# Reshaping a minibinder against a bacterial VRR-NUC protein

Our target is a bacterial VRR-NUC domain-containing protein, or possibly one domain of it: MKPQGKKQKGSKAERQFAQLLVDTGLDQYAKRMPLSGAVKGLDTDIMTKLPLAIEVKAQETWKPLEYYKQADMANPNRGRLTTIVAMTKNREPFYIFLTADDFLTILDYAVQGGWPDG

We start from this 85-residue minibinder: GKEELLKEKVSKLKEKLRSILENNDDQDVIFLKMGKNIQSVMDSLKAAGVKEEDIAREIRKALLELDKEFPKNSTVIMNLINALP

Predicted structure:
Amino acid sequence: MKPQGKKQKGSKAERQFAQLLVDTGLDQYAKRMPLSGAVKGLDTDIMTKLPLAIEVKAQETWKPLEYYKQADMANPNRGRLTTIVAMTKNREPFYIFLTADDFLTILDYAVQGGWPDG
Amino acid sequence: GKEELLKEKVSKLKEKLRSILENNDDQDVIFLKMGKNIQSVMDSLKAAGVKEEDIAREIRKALLELDKEFPKNSTVIMNLINALP
């Protein structure tokens, strides 16, 4: 894999996922993380106010456990941030990969908040 | 003591961060400048023997106050808060 080609496809996917956070109203200023690695704790792919450490993968062959381990290693604060992988490939929606325990924690908050009020 | 050093350094950090927020419109520039200043202060306080948990607590408090003052920068500020140990 040529680094430039993978990096460009990943950058597009990062902007697309950030835009999804914007469009849903969850974080109107979400964007791809600028200058990854420039400051400690800033190696995640998305700059967001949400308590998520987000890794974005746009690849035709999916390796969700491998992606998750990479994302979790980049998570600067596992006590405060939930690690997720946002996966897509050309013309597919994003799919989210996370542990069942974390998903059930999120679901519990949603139920307490009045699910499914829409 | 170390508590006074912590409070003084974080207070000066907060004023520097406020200046960055007031004097820049580019969110990437704001993010990088704030992140570098926070890291520099954390490193200095750790070298002086202040416990990391105390440093993070005081910086988090300062950032939460700035978040109230600068609501349109909340994504940057909250992202920095979330990255604290």

The site is made of target loops, where greasy Met33, Pro34, Leu42 and Met47 lie among charged Asp27, Lys31, Lys40 and Lys49. The binder meets them mainly with its second and fourth helices. Every structure and binding effect here is computed, and only experiments could confirm them. Each variant builds on the running best, initially the starting design.

## 1. Asn79Thr

We begin on helix 4, where the binder's Asn79 rests against target Met47 and hydrogen-bonds to the backbone of target Thr48. The binder with Asn79Thr is predicted to outbind the starting design, and becomes the running best.

Threonine keeps the hydrogen bond and the Met47 contact while adding the target's Met33 and Leu42. Its mix of hydroxyl and methyl probably suits a spot where polar backbone borders greasy side chains.

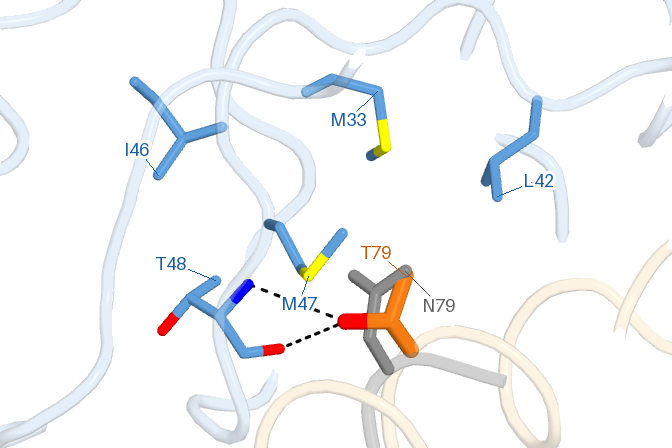
Asn79Thr, with the old side chain gray, the new one orange, and target Met33, Leu42, Met47 and Thr48 blue. Dashes in these pictures mark polar contacts in a single prediction; the description keeps to bonds found in a majority of the models.

## 2. Phe31Leu/Leu80Asp/Ala83Met

The binder's Phe31 spreads across target Met33, Pro34, Val39, Leu42 and Met47. Its Leu80 grazes target Val39, and its Ala83 touches target Leu42. Following these mutations, the complex shows impaired binding in the model, so we leave them behind.

Leu31 loses the target's Met33 and Val39, Met83 adds target Gly41, and Asp80 finds no lasting partner. A charge beside a greasy patch may be costly, but we cannot separate the three changes.

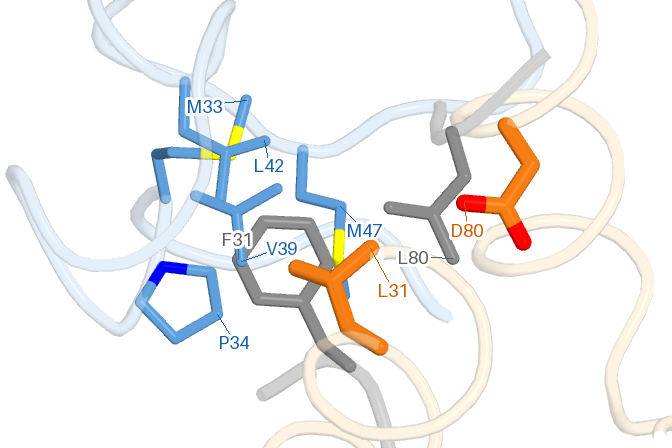
Phe31Leu and Leu80Asp, shown with target Met33, Pro34, Val39, Leu42 and Met47.

## 3. Thr75Ala

The binder's Thr75 hydrogen-bonds to target Asp27 and nestles against target Tyr29, Met47 and Thr48. The predicted interface with Thr75Ala is likely worse than that of the running best, so threonine stays.

Alanine retains only the target's Tyr29 and Thr48. New contacts from binder residues 27, 72 and 74 apparently cannot make up for the lost hydrogen bond and packing.

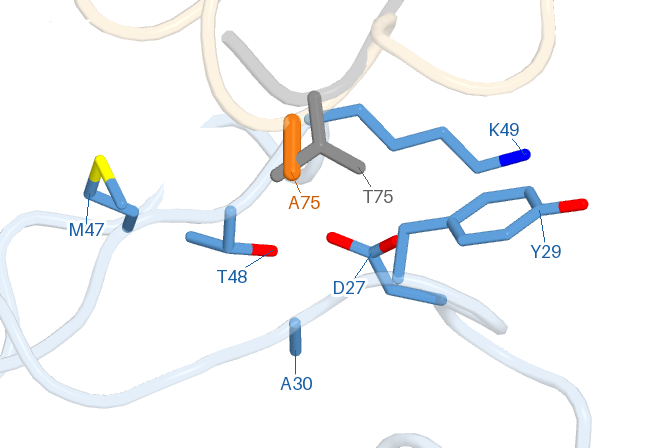
Thr75Ala, shown with target Asp27, Tyr29, Met47 and Thr48.

## 4. Leu84Phe

Near the binder's tail, Leu84 only brushes target Asn77. The binder with Leu84Phe is expected to match the running best, and we keep leucine.

Binder residues 82 and 84 now make backbone hydrogen bonds to target Asn77. These need no particular side chain, and the ring seems to find nothing to lie against.

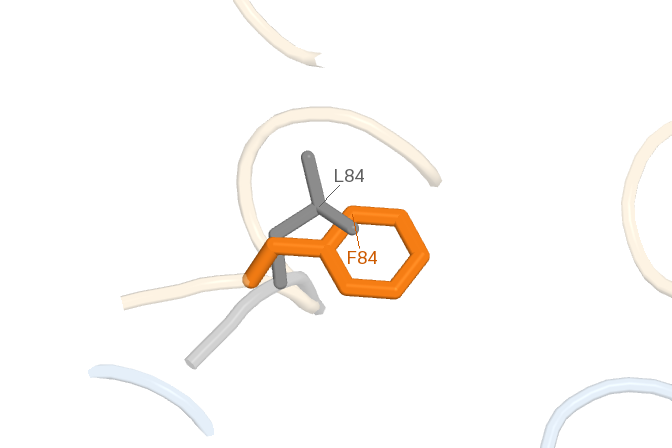
Leu84Phe, with no target residue close enough to be drawn.

## 5. Phe31Ile/Gly35Ser/Leu84His

We return to the binder's Phe31 on the greasy patch, along with Gly35 and Leu84, which skim target Val39 and Asn77 respectively. Following these mutations, predicted binding is essentially unchanged, and none is kept.

Ile31 gives up target Met33 and Val39, while Ser35 and His84 make only glancing contact. Elsewhere, the binder's Gln27 reaches target Tyr29 and Lys31. Either gains offset losses, or the large ring at position 31 is dispensable.

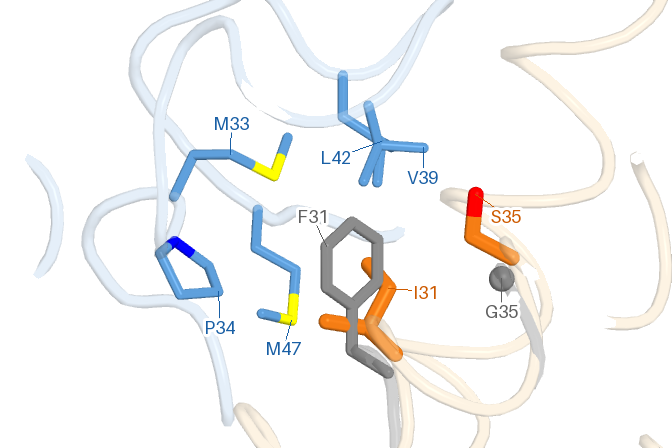
Phe31Ile and Gly35Ser, shown with target Met33, Pro34, Val39, Leu42 and Met47.

## 6. Gln27Pro/Phe31Val/Asn82Phe

In the running best, Gln27 has no stable partner, Phe31 covers the greasy patch, and Asn82 touches target Leu81. The modelled interface with these mutations is likely better, and all three go forward.

Pro27 settles against target Lys31, and Val31 holds just target Pro34 and Met47. Phe82 spans the target's Lys49, Leu50, Pro51 and Leu81. Covering that largely nonpolar surface with a ring is an attractive explanation, although no mutation is tested alone.

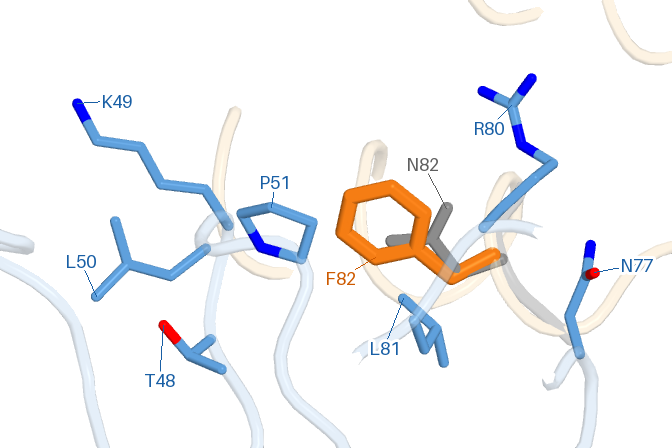
Asn82Phe, shown with target Lys49, Leu50, Pro51 and Leu81.

## 7. Gly1Ser

The binder's first residue, Gly1, makes no lasting contact with the target. The binder with Gly1Ser is predicted to match the running best, so glycine remains.

Serine finds no partner either, presumably because this end lies outside the interface.

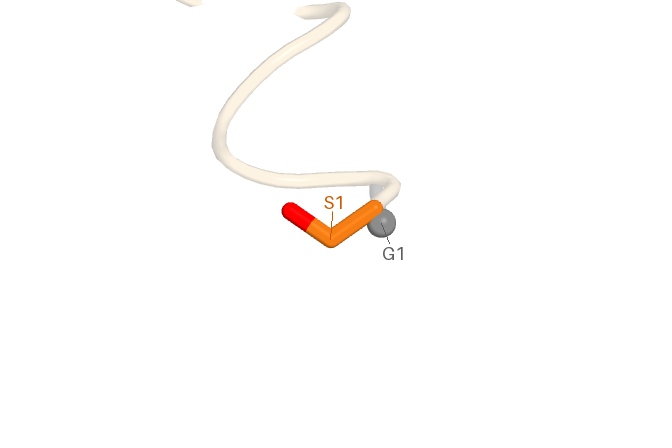
Gly1Ser, with no target residue near enough to appear.

## 8. Asp28Asn/Leu32His/Met78Ile

The binder's Asp28 forms a salt bridge with target Lys31 and touches target Pro34. Its Leu32 meets target Ala38, and its Met78 lies along target Lys49. Following these mutations, the complex shows weaker computed binding, and we discard them.

His32 and Ile78 keep the same partners, but Asn28 replaces the salt bridge with an ordinary hydrogen bond. The binder's Thr79 also loses target Leu42. Giving up the charge pair is a plausible cause, though not an isolated one.

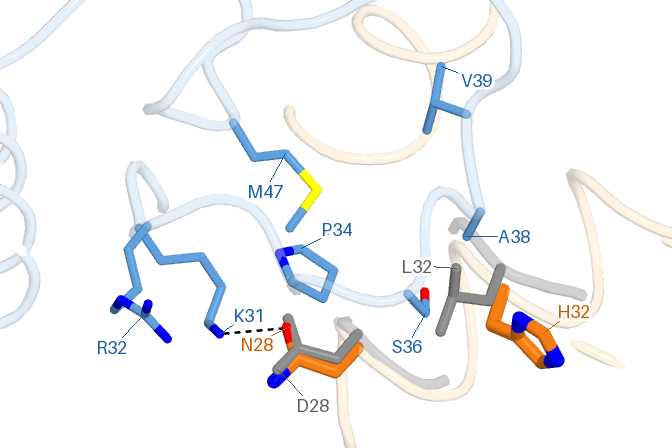
Asp28Asn and Leu32His, shown with target Lys31, Pro34 and Ala38.

## 9. Lys72Gln

In the loop before helix 4, the binder's Lys72 lightly touches target Tyr29. The predicted interface with Lys72Gln is likely equal to that of the running best, which we retain.

Glutamine makes the same faint contact, suggesting that the charge matters little. The binder's Thr79 again loses target Leu42, this time without evident cost.

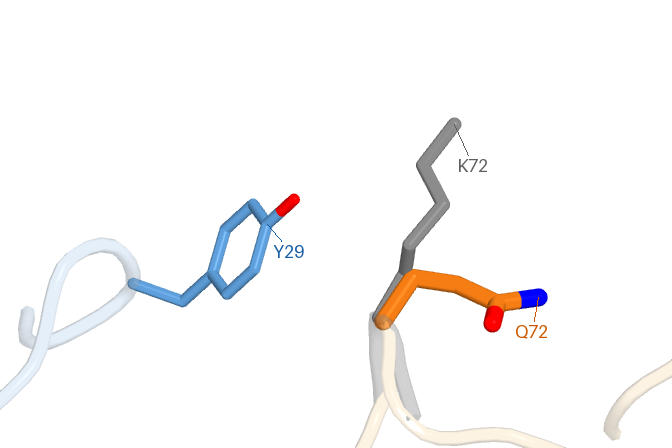
Lys72Gln, shown with target Tyr29.

## 10. Leu32Ile/Leu80Phe/Ile81Gly

The binder's Leu32 touches target Ala38, its Leu80 grazes target Val39, and its Ile81 has no regular target partner. The binder with these mutations is predicted to underperform the running best, and is set aside.

Phe80 gains packing on target Val39 and Leu42, but Ile32 loses its hold and Gly81 stays out of contact. Glycine tends to loosen helices, so it may unsettle helix 4, something the contacts alone cannot show.

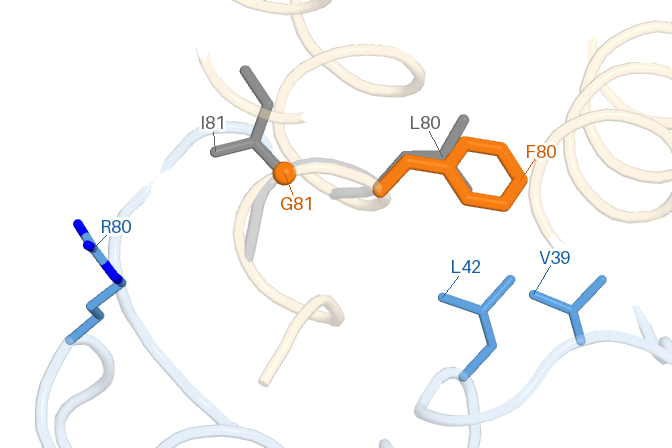
Leu80Phe and Ile81Gly, shown with target Val39, Leu42 and Arg80.

## 11. Ala83Ile

The binder's Ala83 offers a single methyl group to target Leu42. Following Ala83Ile, the complex shows improved binding in the model, giving us a new running best.

Isoleucine reaches the target's Gly41, Leu42 and Pro76, probably filling space that alanine leaves open. Elsewhere, the binder's Leu32 gains target Pro34, its Gln39 gains target Val39, and its Phe82 backbone bonds to target Asn77, while Thr79 lets go of target Leu42.

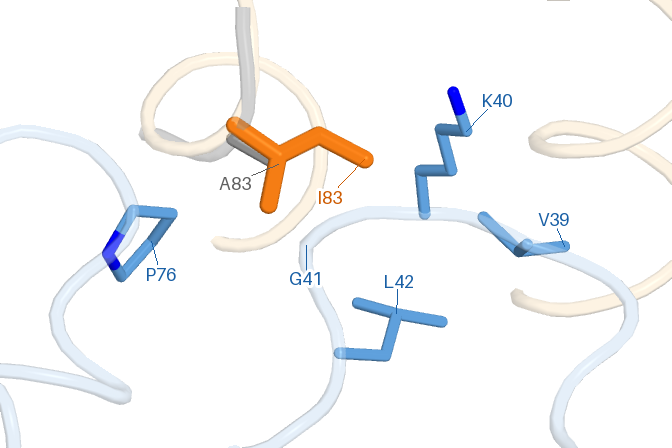
Ala83Ile, shown with target Gly41, Leu42 and Pro76.

## 12. Met78Asn

The binder's Met78 lies along target Lys49. The modelled interface with Met78Asn is likely on a par with the running best, and methionine stays.

Asparagine touches the same lysine, so this contact does not appear to need a long, greasy side chain.

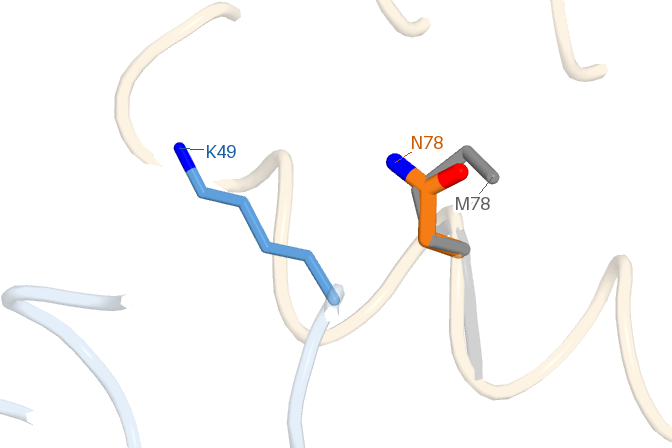
Met78Asn, shown with target Lys49.

## 13. Gly35Asp/Thr75Val/Leu84Ile

The binder's Gly35 skims target Val39, its Thr75 hydrogen-bonds to target Asp27, and its Leu84 backbone bonds to target Asn77. The binder with these mutations is predicted to fall far short of the running best, and is dropped.

Ile84 keeps the backbone bond. Val75 has threonine's shape but no hydroxyl, and loses target Asp27, much as alanine does. Asp35 presses a charge against greasy target Val39, while helix 2 loses contacts with target Lys31 and Pro34. The missing hydroxyl and the new charge may both contribute.

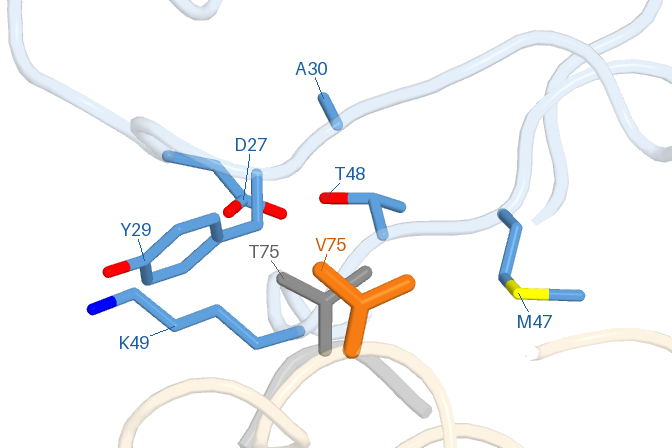
Thr75Val, shown with target Asp27, Tyr29, Met47 and Thr48.

## 14. Lys36Glu/Ser74Ala/Ile83Lys

The binder's Lys36 rests on target Ala38, its Ser74 brushes target Lys49, and its Ile83 sits against target Gly41, Leu42 and Pro76. Following these mutations, predicted binding is severely impaired, so we keep none.

Glu36 makes only faint contact, and Ala74 changes little. Lys83 keeps isoleucine's partners and hydrogen-bonds to the backbone of target Lys40. Yet it brings a positive charge into a nonpolar spot next to that lysine, which may outweigh the bond. The charge reversal at binder position 36 could share the blame.

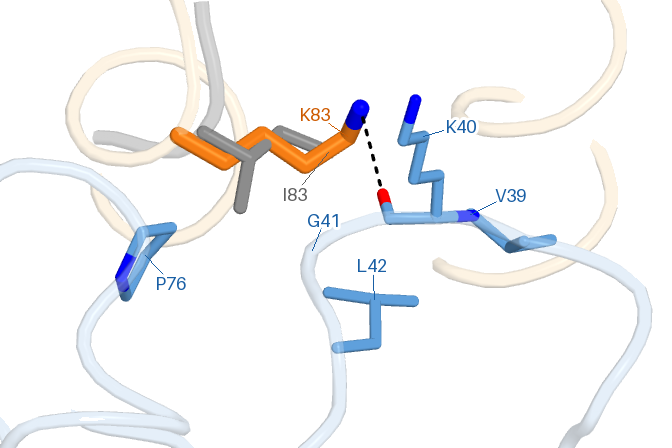
Ile83Lys, shown with target Lys40, Gly41, Leu42 and Pro76.

## 15. Leu32Thr/Lys72Leu/Phe82Tyr

The binder's Leu32 now touches target Pro34 and Ser36, its Lys72 leans on target Tyr29, and its Phe82 covers target Lys49, Leu50, Pro51 and Leu81. The computed interface with these mutations is likely as good as the running best's, which stands.

Thr32 trades packing for a hydrogen bond to target Ser36, and Leu72 keeps target Tyr29. Tyr82 preserves the ring's contacts and adds a hydrogen bond to the backbone of target Lys49. The new bonds may merely replace bonds to water.

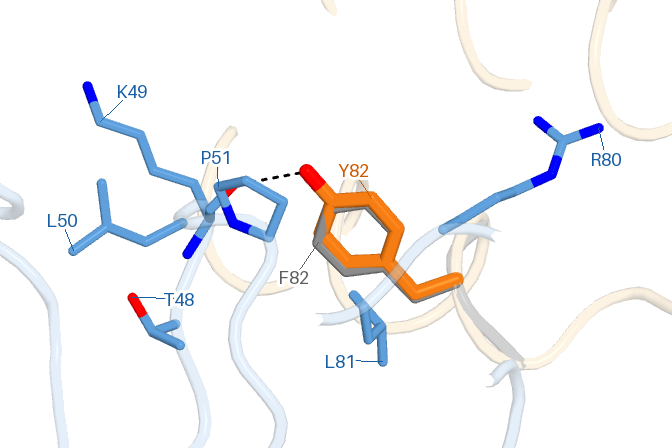
Phe82Tyr, shown with target Lys49, Leu50, Pro51 and Leu81.

## 16. Asp28Leu/Gln39Arg/Phe82Tyr

The binder's Asp28 pairs with target Lys31, its Gln39 touches target Val39, and its Phe82 covers the patch around target Pro51. The binder with these mutations is expected to underperform the running best by a wide margin, and is not kept.

Tyr82 makes the same contacts as in the previous variant, so suspicion falls on the other two. Leu28 abolishes the salt bridge, and Arg39 sets a positive charge against target Lys40. The binder also loses Thr79's contact with target Met33 and Leu84's bond to target Asn77.

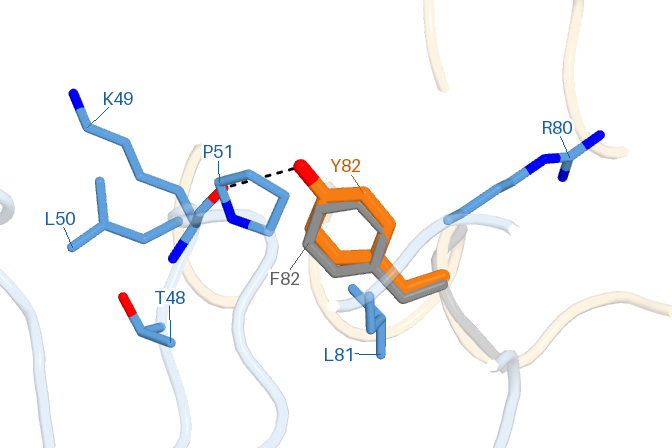
Phe82Tyr, drawn with target Thr48, Lys49, Leu50, Pro51, Arg80 and Leu81.

## 17. Pro27Tyr

The binder's Pro27 sits against target Lys31 near the start of helix 2. Following Pro27Tyr, the complex shows poorer predicted binding, and proline stays.

Tyrosine keeps target Lys31 and adds target Tyr29, while the binder's Leu32 loses target Pro34. The contacts do not clearly explain the result; perhaps rigid, compact proline helps seat the helix.

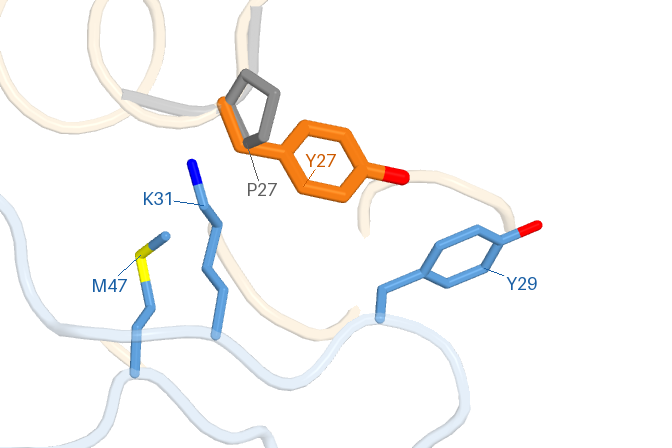
Pro27Tyr, shown with target Tyr29, Lys31 and Met47.

## What this target wants from a binder

The best design overall comes from variant 11 and carries Gln27Pro/Phe31Val/Asn79Thr/Asn82Phe/Ala83Ile. It is predicted to bind far better than the starting design, with a confidently modelled interface.

Here is its sequence: GKEELLKEKVSKLKEKLRSILENNDDPDVIVLKMGKNIQSVMDSLKAAGVKEEDIAREIRKALLELDKEFPKNSTVIMTLIFILP

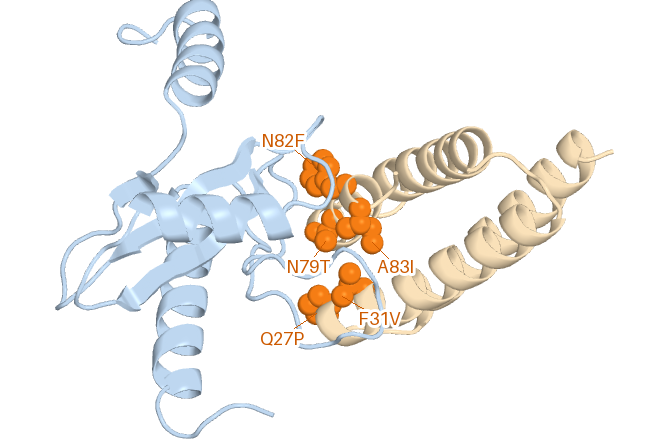
The final complex, with the target pale blue, the binder pale orange, and side chains that differ from the start as orange spheres.

On the binder's helix 4, the predictions favor threonine at 75, bonding to target Asp27, and at 79, joining target Thr48's backbone to the nearby methionines. They favor isoleucine at 83 against target Gly41, Leu42 and Pro76. Single mutations support all three choices. An aromatic ring at 82, over target Leu50, Pro51 and Leu81, also looks favorable, though that evidence comes from combinations.

On helix 2, they favor proline over tyrosine at 27 and aspartate at 28, both facing target Lys31. A small hydrophobic residue at 31 appears sufficient for target Pro34 and Met47. Binder positions 1, 72, 78 and 84 seem tolerant of change.

The predictions argue against removing the hydroxyl at binder position 75. More tentatively, they discourage losing the negative charge at 28, placing positive charges at 39 or 83 near target Lys40, putting aspartate at 35 or 80 beside target Val39, and introducing glycine into helix 4.